# Designing a minibinder for a DUF2007 domain

A phenylalanine offers its aromatic ring near one end of a largely helical site on our target, the DUF2007 domain-containing protein of a Deltaproteobacteria bacterium. Around and beyond it lies a mixture of aliphatic and acidic side chains.

Target sequence: MFETLEGVYATGDLFAIEVAKGVLESNGVFARIKEAGASPYPVSVVTGLADRILLTYPESAKRARELLRLAEEDGVLSGGSLLEG

Starting binder, 90 residues long: SERKRRMLRAVVLYMFKEIRELGKEVSELASDEKTLRIVKFIEEAVDRGEELIETKELSEEEYERLMEYNARAFNKLVSLMAKVEEELAQ

Predicted structure:
């Protein structure tokens, strides 16, 4: 499939990425974890530990970021960075 | 060390159980959407943590991160329980 997925969250923490995936899936948002061999995001905020990126469909990305932001505000999710599209 | 990893694993699993029990108590008493959402997220995080422990060999550092999460999640649930109980007393 050539459809481009959009990154919404990045971390090097194996648990944090799974928590983030669970937040999206439990709210009906498609989520896929990609282990970056070379980062597809040239953002200067990519940490040396951010080996995992959470992807979703572009049309879901705004909702996905909102859900993840709420999870961070609620203290449920930490250890990673939201990615802006 | 392997001995430390086994000890950390046991502590993490015990805390997952305690977190689930407290989350159930909070969700049985709470009626506000925000509190119920937080409990649901924590329960999902615990489920994912248990799955990681069962399917992957975690390092001491990774177990320590799970312990840090468990402490925060437990403290959050204690705080929510206190707020719910105070609201019910009014």

None of these binders has been made or assayed, so every structure and binding effect described here comes from computation.

The binder meets the target with helices 2 and 3. On helix 2, R37 and I38 face target D74, F41 lies against V23, A71 and V76, and A45 touches V19. Further along, R48 reaches target E18 and E25, and L52 meets L14 and F15. Helix 3 also covers target F15, using L66 and Y69. Each round edits the parent sequence, the best design so far, and is judged against it.

## 1. K34Y

K34Y is predicted to diminish binding. The binder's K34, on helix 2, only grazes target D74, and the variant has no reliable placement on the target. Tyrosine removes a positive charge near an acid, which may matter, but so faint a contact explains little. The parent sequence stands.

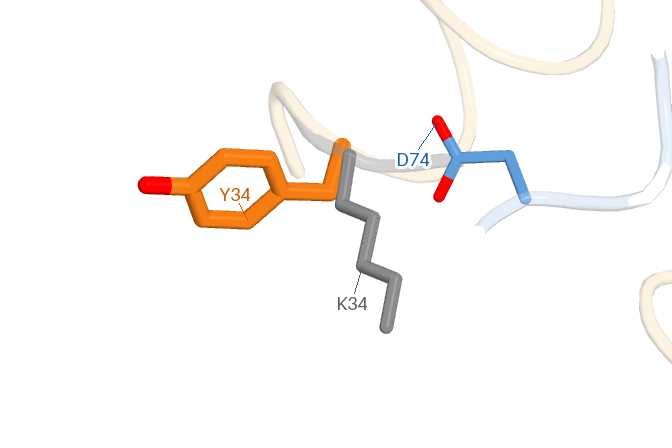
K34Y beside target D74, with the variant overlaid on the parent's pose; in close-ups the old side chain is gray, the new one orange and target residues blue. In every panel, a dashed line is a polar contact in that particular model; the text goes by what most predictions agree on, which may be fewer bonds.

## 2. I38T

With I38T, predicted affinity increases. Isoleucine at this helix 2 position rests against target D74 but has nothing to offer its carboxylate. Threonine keeps the contact and adds a hydrogen bond, the likely source of the gain. Nearby, binder R37 and F41 now reach target L70, and F41 also meets D74. T38 enters the parent sequence.

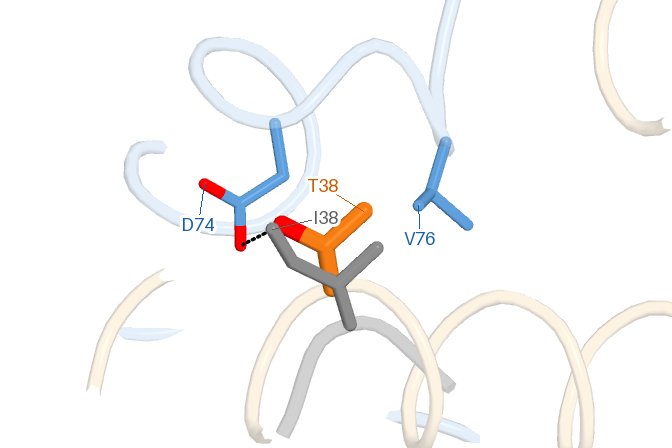
I38T with target D74 and V76.

## 3. L58V/R65H

L58V/R65H is predicted to be harmful. In the parent, the binder's loop residue L58 brushes target L14, while R65 on helix 3 brushes G12 and D13. The variant yields no dependable pose. Both replacements shorten the side chain, and histidine gives up most of the positive charge near D13, but we cannot tell which edit is responsible. Neither is kept.

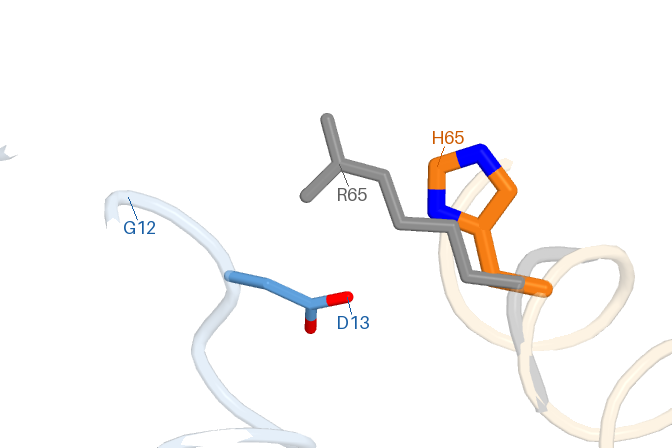
R65H with target G12 and D13.

## 4. T38Y/L52W

T38Y/L52W is predicted to destabilize the complex severely. These helix 2 positions lie far apart, with T38 hydrogen-bonded to target D74 and L52 nestled against L14 and F15. With large rings at both, the binder cannot be placed with confidence. Crowding at either position is plausible, as is loss of the threonine's hydrogen bond. We keep the parent sequence.

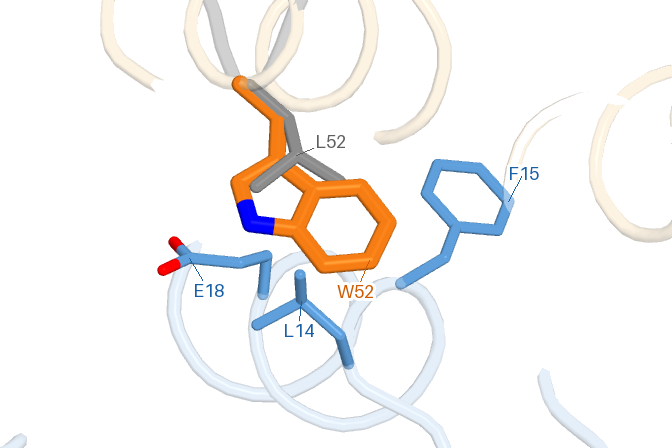
L52W with target L14, F15 and E18, the variant overlaid on the parent's pose.

## 5. Y69F

Y69F is predicted to boost binding greatly. The binder's Y69, on helix 3, lies against target F15. Phenylalanine preserves that aromatic contact and also reaches V76. Only a hydroxyl has been removed, which suggests that this greasy spot prefers a ring with no polar group to bury.

Elsewhere, binder L52 gains contact with target E18 and R72 forms a hydrogen bond to the backbone of G75, while F41 loses touch with D74. F69 is carried forward.

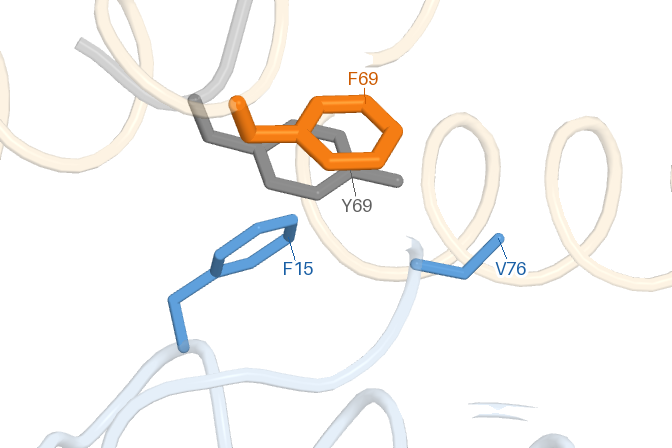
Y69F with target F15 and V76.

## 6. F41N

Predicted affinity decreases sharply with F41N. The binder's F41 ring, on helix 2, spans a hydrophobic patch made of target V23, L70, A71 and V76. Asparagine retains only V76, and is presumably too small and polar to cover the rest. A new salt bridge between binder R48 and target E18 does not make up the loss, and F41 stays.

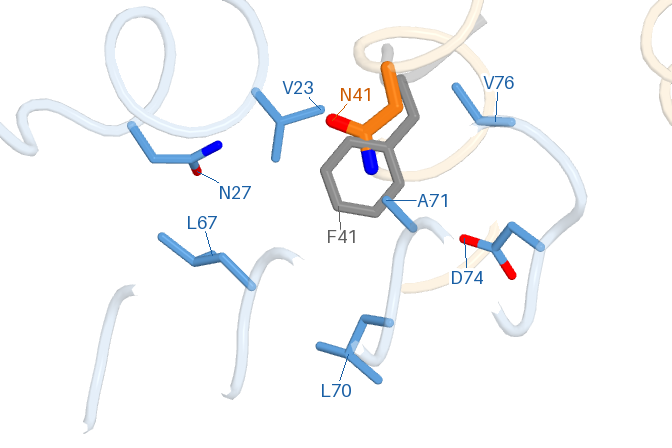
F41N with target V23, L70, A71, V76 and neighboring residues.

## 7. A45V

A45V is predicted to be very harmful. The methyl group of binder A45, on helix 2, sits against target V19, whereas valine holds no lasting contact. Other contacts also disappear: binder R37 with target L70, T38's packing against D74, and E44 with G22. The likely lesson is that the helices approach too closely here for a branched side chain, so added bulk pries them apart. Alanine is retained.

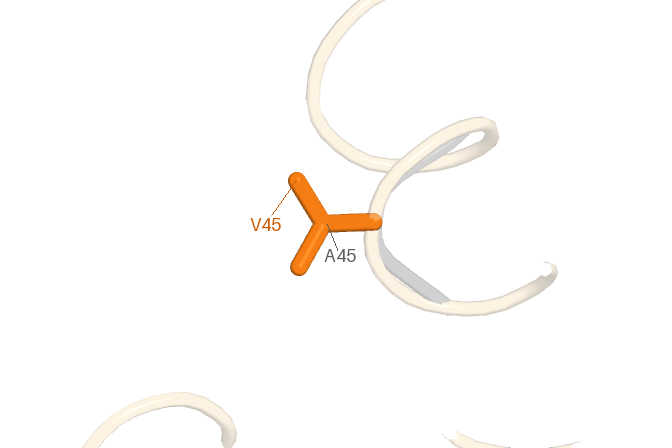
A45V, with the parent overlaid on the new pose and no target residue near enough to draw.

## 8. R48S/L52A

R48S/L52A is predicted to diminish binding greatly. On helix 2, binder R48 stretches over target E18 and G22, and L52 covers L14, F15 and E18. Once both are trimmed, no credible pose emerges. Much of the contact surface at this end of the helix has probably gone, though the edits' separate costs are unknown. The parent sequence is unchanged.

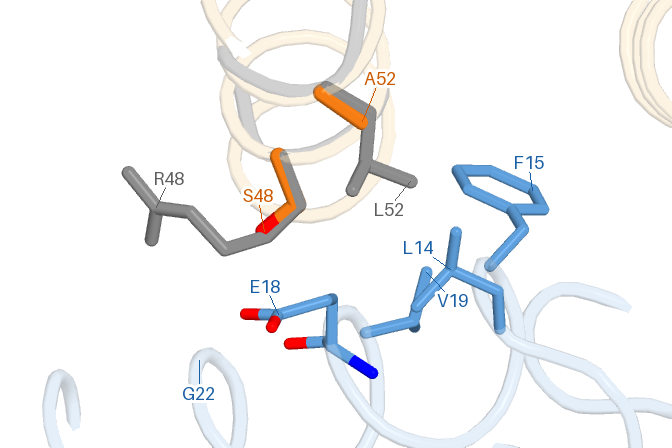
R48S/L52A with target L14, F15, E18, V19 and G22, the variant overlaid on the parent's pose.

## 9. R37K

For R37K, predicted affinity decreases steeply. The binder's R37, on helix 2, leans on target L70 and forms a salt bridge with D74. Lysine does neither, and merely skims N27 and L67. Since the charge is the same, arginine's extra reach and flat guanidinium group seem to be what suit this spot. R37 remains.

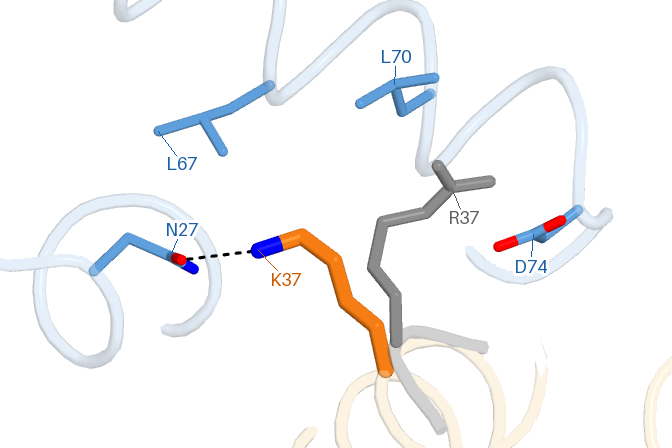
R37K with target N27, L67, L70 and D74.

## 10. R48H

R48H is predicted to destabilize the complex markedly. Where the binder's arginine lies along target E18 and G22, histidine finds no stable contact. Binder R37, E44 and L52 also let go of target L70, G22 and E18, respectively. A short, mostly neutral ring appears unable to replace a long cationic side chain on this acidic stretch, and the edit is dropped.

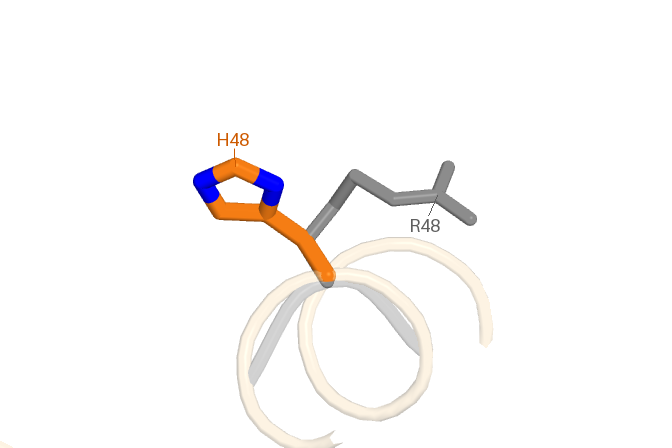
R48H, with the parent overlaid on the new pose and no target residue within drawing range.

## 11. F41Q

F41Q is predicted to be strongly harmful. Glutamine is longer than the asparagine of round 6, yet it too keeps only target V76 from the hydrophobic patch. Binder R37 loses both L70 and its salt bridge to D74, and E44 leaves G22. Binder R48 gains a salt bridge to target E18 and R72 touches S78, but these are not enough. Extra length apparently cannot substitute for a broad nonpolar face, so the parent sequence keeps F41.

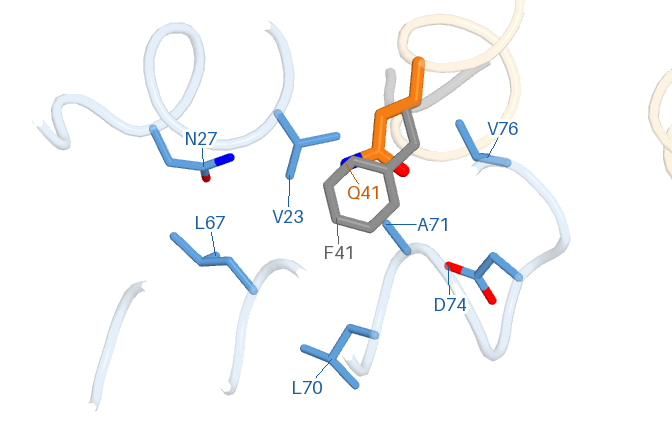
F41Q with target V23, L70, A71, V76 and surrounding residues.

## 12. R37N/R48K

R37N/R48K is predicted to diminish binding substantially. Binder N37 has no persistent contact in place of the arginine's hold on target L70 and D74, and K48 only brushes F15, E18 and G22. The binder shifts, separating its F41 from target L70, E44 from G22 and L52 from E18. This agrees with rounds 9 and 10, although the cost of R48K alone is not isolated. Both arginines stay.

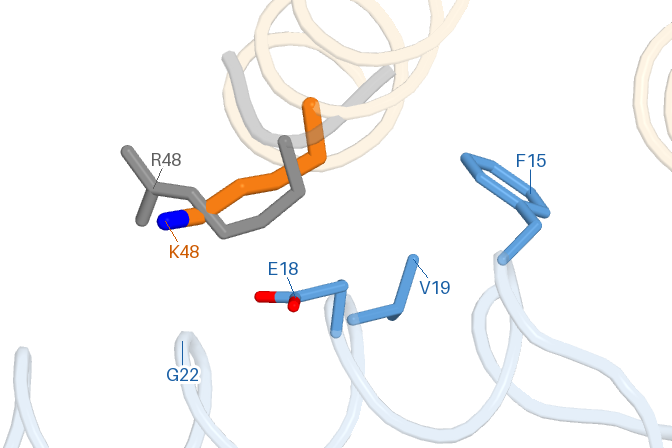
R48K with target F15, E18, V19 and G22.

## 13. F41L/L52E

With F41L/L52E, predicted affinity decreases dramatically. The binder adopts a different pose, in which neither new side chain maintains contact with the target. Leucine offers less surface than phenylalanine to the patch around target V23, and glutamate brings negative charge to L14, F15 and the already acidic E18. Either could explain the result, and both are discarded.

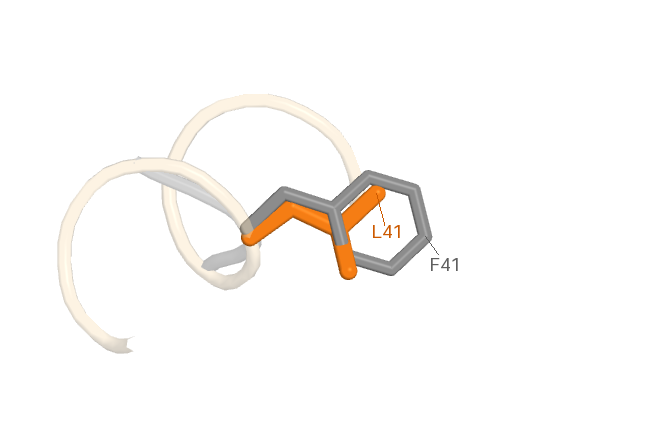
F41L, with the parent overlaid on the new pose and no target residue close enough to show.

## 14. I42L/R72K

I42L/R72K is predicted to be helpful. On helix 2, binder I42 hardly reaches target V76, whereas leucine settles against it. On helix 3, K72 gives up the arginine's hydrogen bond to the backbone of target G75 and makes no regular contact. Binder F41 regains target D74 and R65 hydrogen-bonds to the backbone of S78, while F69 releases V76.

Leucine branches farther from the backbone than isoleucine and may fit V76 better, but the edits were not tried separately. Both join the parent sequence.

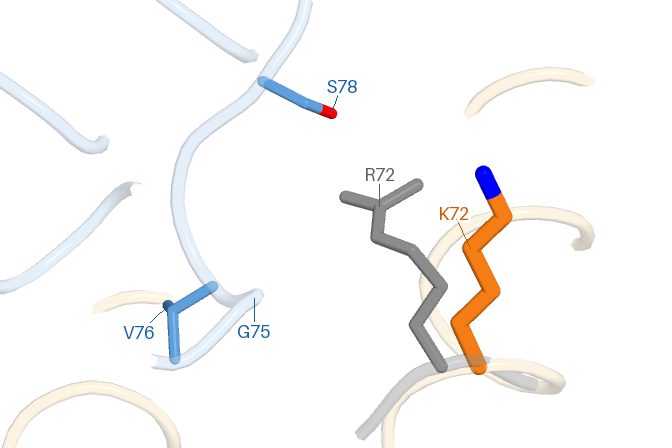
R72K with target G75, V76 and S78.

## 15. R48L

R48L is predicted to destabilize the complex greatly. In the current parent, binder R48 runs across target E18, V19 and G22 and forms a salt bridge with E25, despite the like charge of K21 nearby. Leucine sustains no contact, and the binder takes up another pose. As with histidine, the combination of length and positive charge is missing, which probably accounts for the loss. R48 is kept.

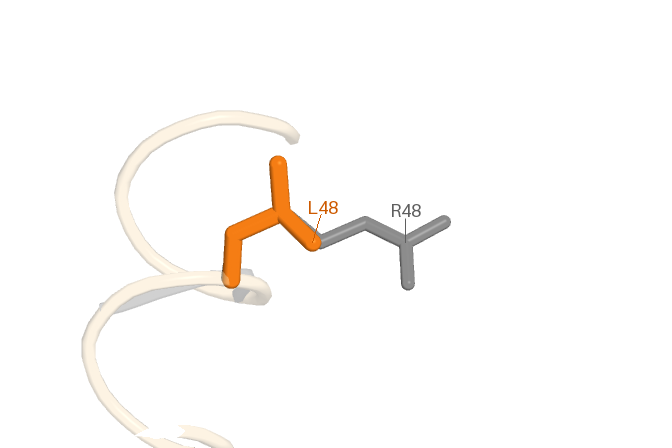
R48L, with the parent overlaid on the new pose and no target residue near enough to appear.

## 16. G49S

G49S is predicted to diminish binding sharply. Glycine and serine at this helix 2 position both touch target F15 only lightly. The difference lies around them: F15 loses binder F69 and meets L58 and E62 instead. Even a small side chain may disturb how that ring is seated, although the direct contact does not explain so large an effect. Glycine stays.

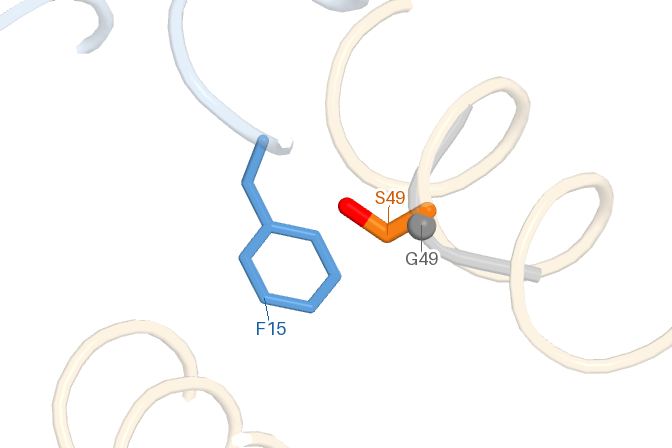
G49S with target F15.

## 17. K34D/F41I

K34D/F41I is predicted to be highly harmful, and the variant has no trustworthy pose. Binder K34 lies at the fringe of target E73 and D74, where aspartate could be repelled. Isoleucine, meanwhile, may not cover what F41 does across target V23, L70, A71, D74 and V76. The effects cannot be separated, and the parent sequence stands.

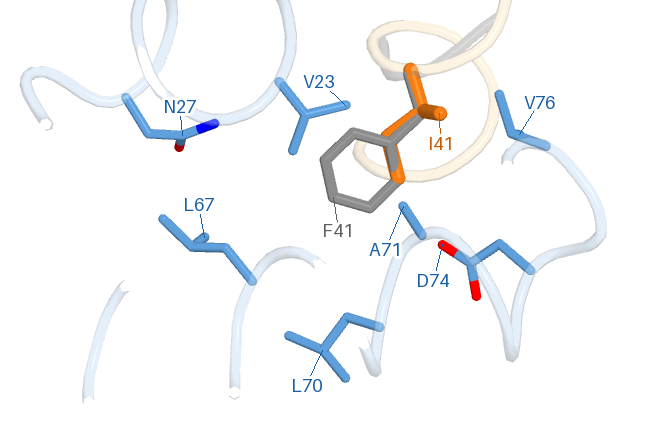
F41I with target V23, L70, A71, D74, V76 and their neighbors, the variant overlaid on the parent's pose.

## What the target asks of a binder

The best design comes from round 14 and carries I38T/I42L/Y69F/R72K. Its predicted binding is far stronger than that of the starting binder, and its interface is modelled with confidence.

Final sequence: SERKRRMLRAVVLYMFKEIRELGKEVSELASDEKTLRTVKFLEEAVDRGEELIETKELSEEEYERLMEFNAKAFNKLVSLMAKVEEELAQ

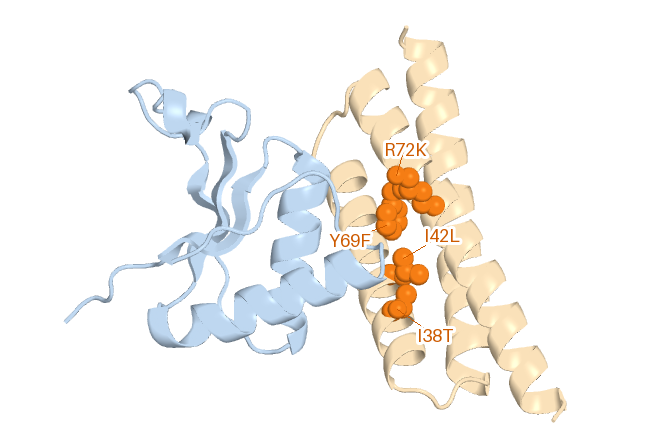
The final complex, with the target pale blue, the binder pale orange and side chains that differ from the start as orange spheres.

The predictions favor nonpolar cover for two hydrophobic areas of the target. The patch of V23, L70, A71 and V76 suits a phenylalanine at binder position 41, with L42 alongside, though that leucine's own benefit is unproven. Target F15 is surrounded by binder L52, L66 and F69, with phenylalanine much preferred to tyrosine at 69.

The target's acids call for particular partners. Target D74 is best served by arginine at binder position 37 and the small hydrogen-bonding threonine at 38. The stretch from target E18 to E25 favors a long, positive arginine at binder position 48. Between these anchors, the predictions favor staying small, with alanine at 45 and glycine at 49.

They argue against polar amides at 41, added bulk at 45 or 49, tyrosine at 34, and shorter substitutes for the arginines at 37 and 48, including lysine at 37 despite its matching charge.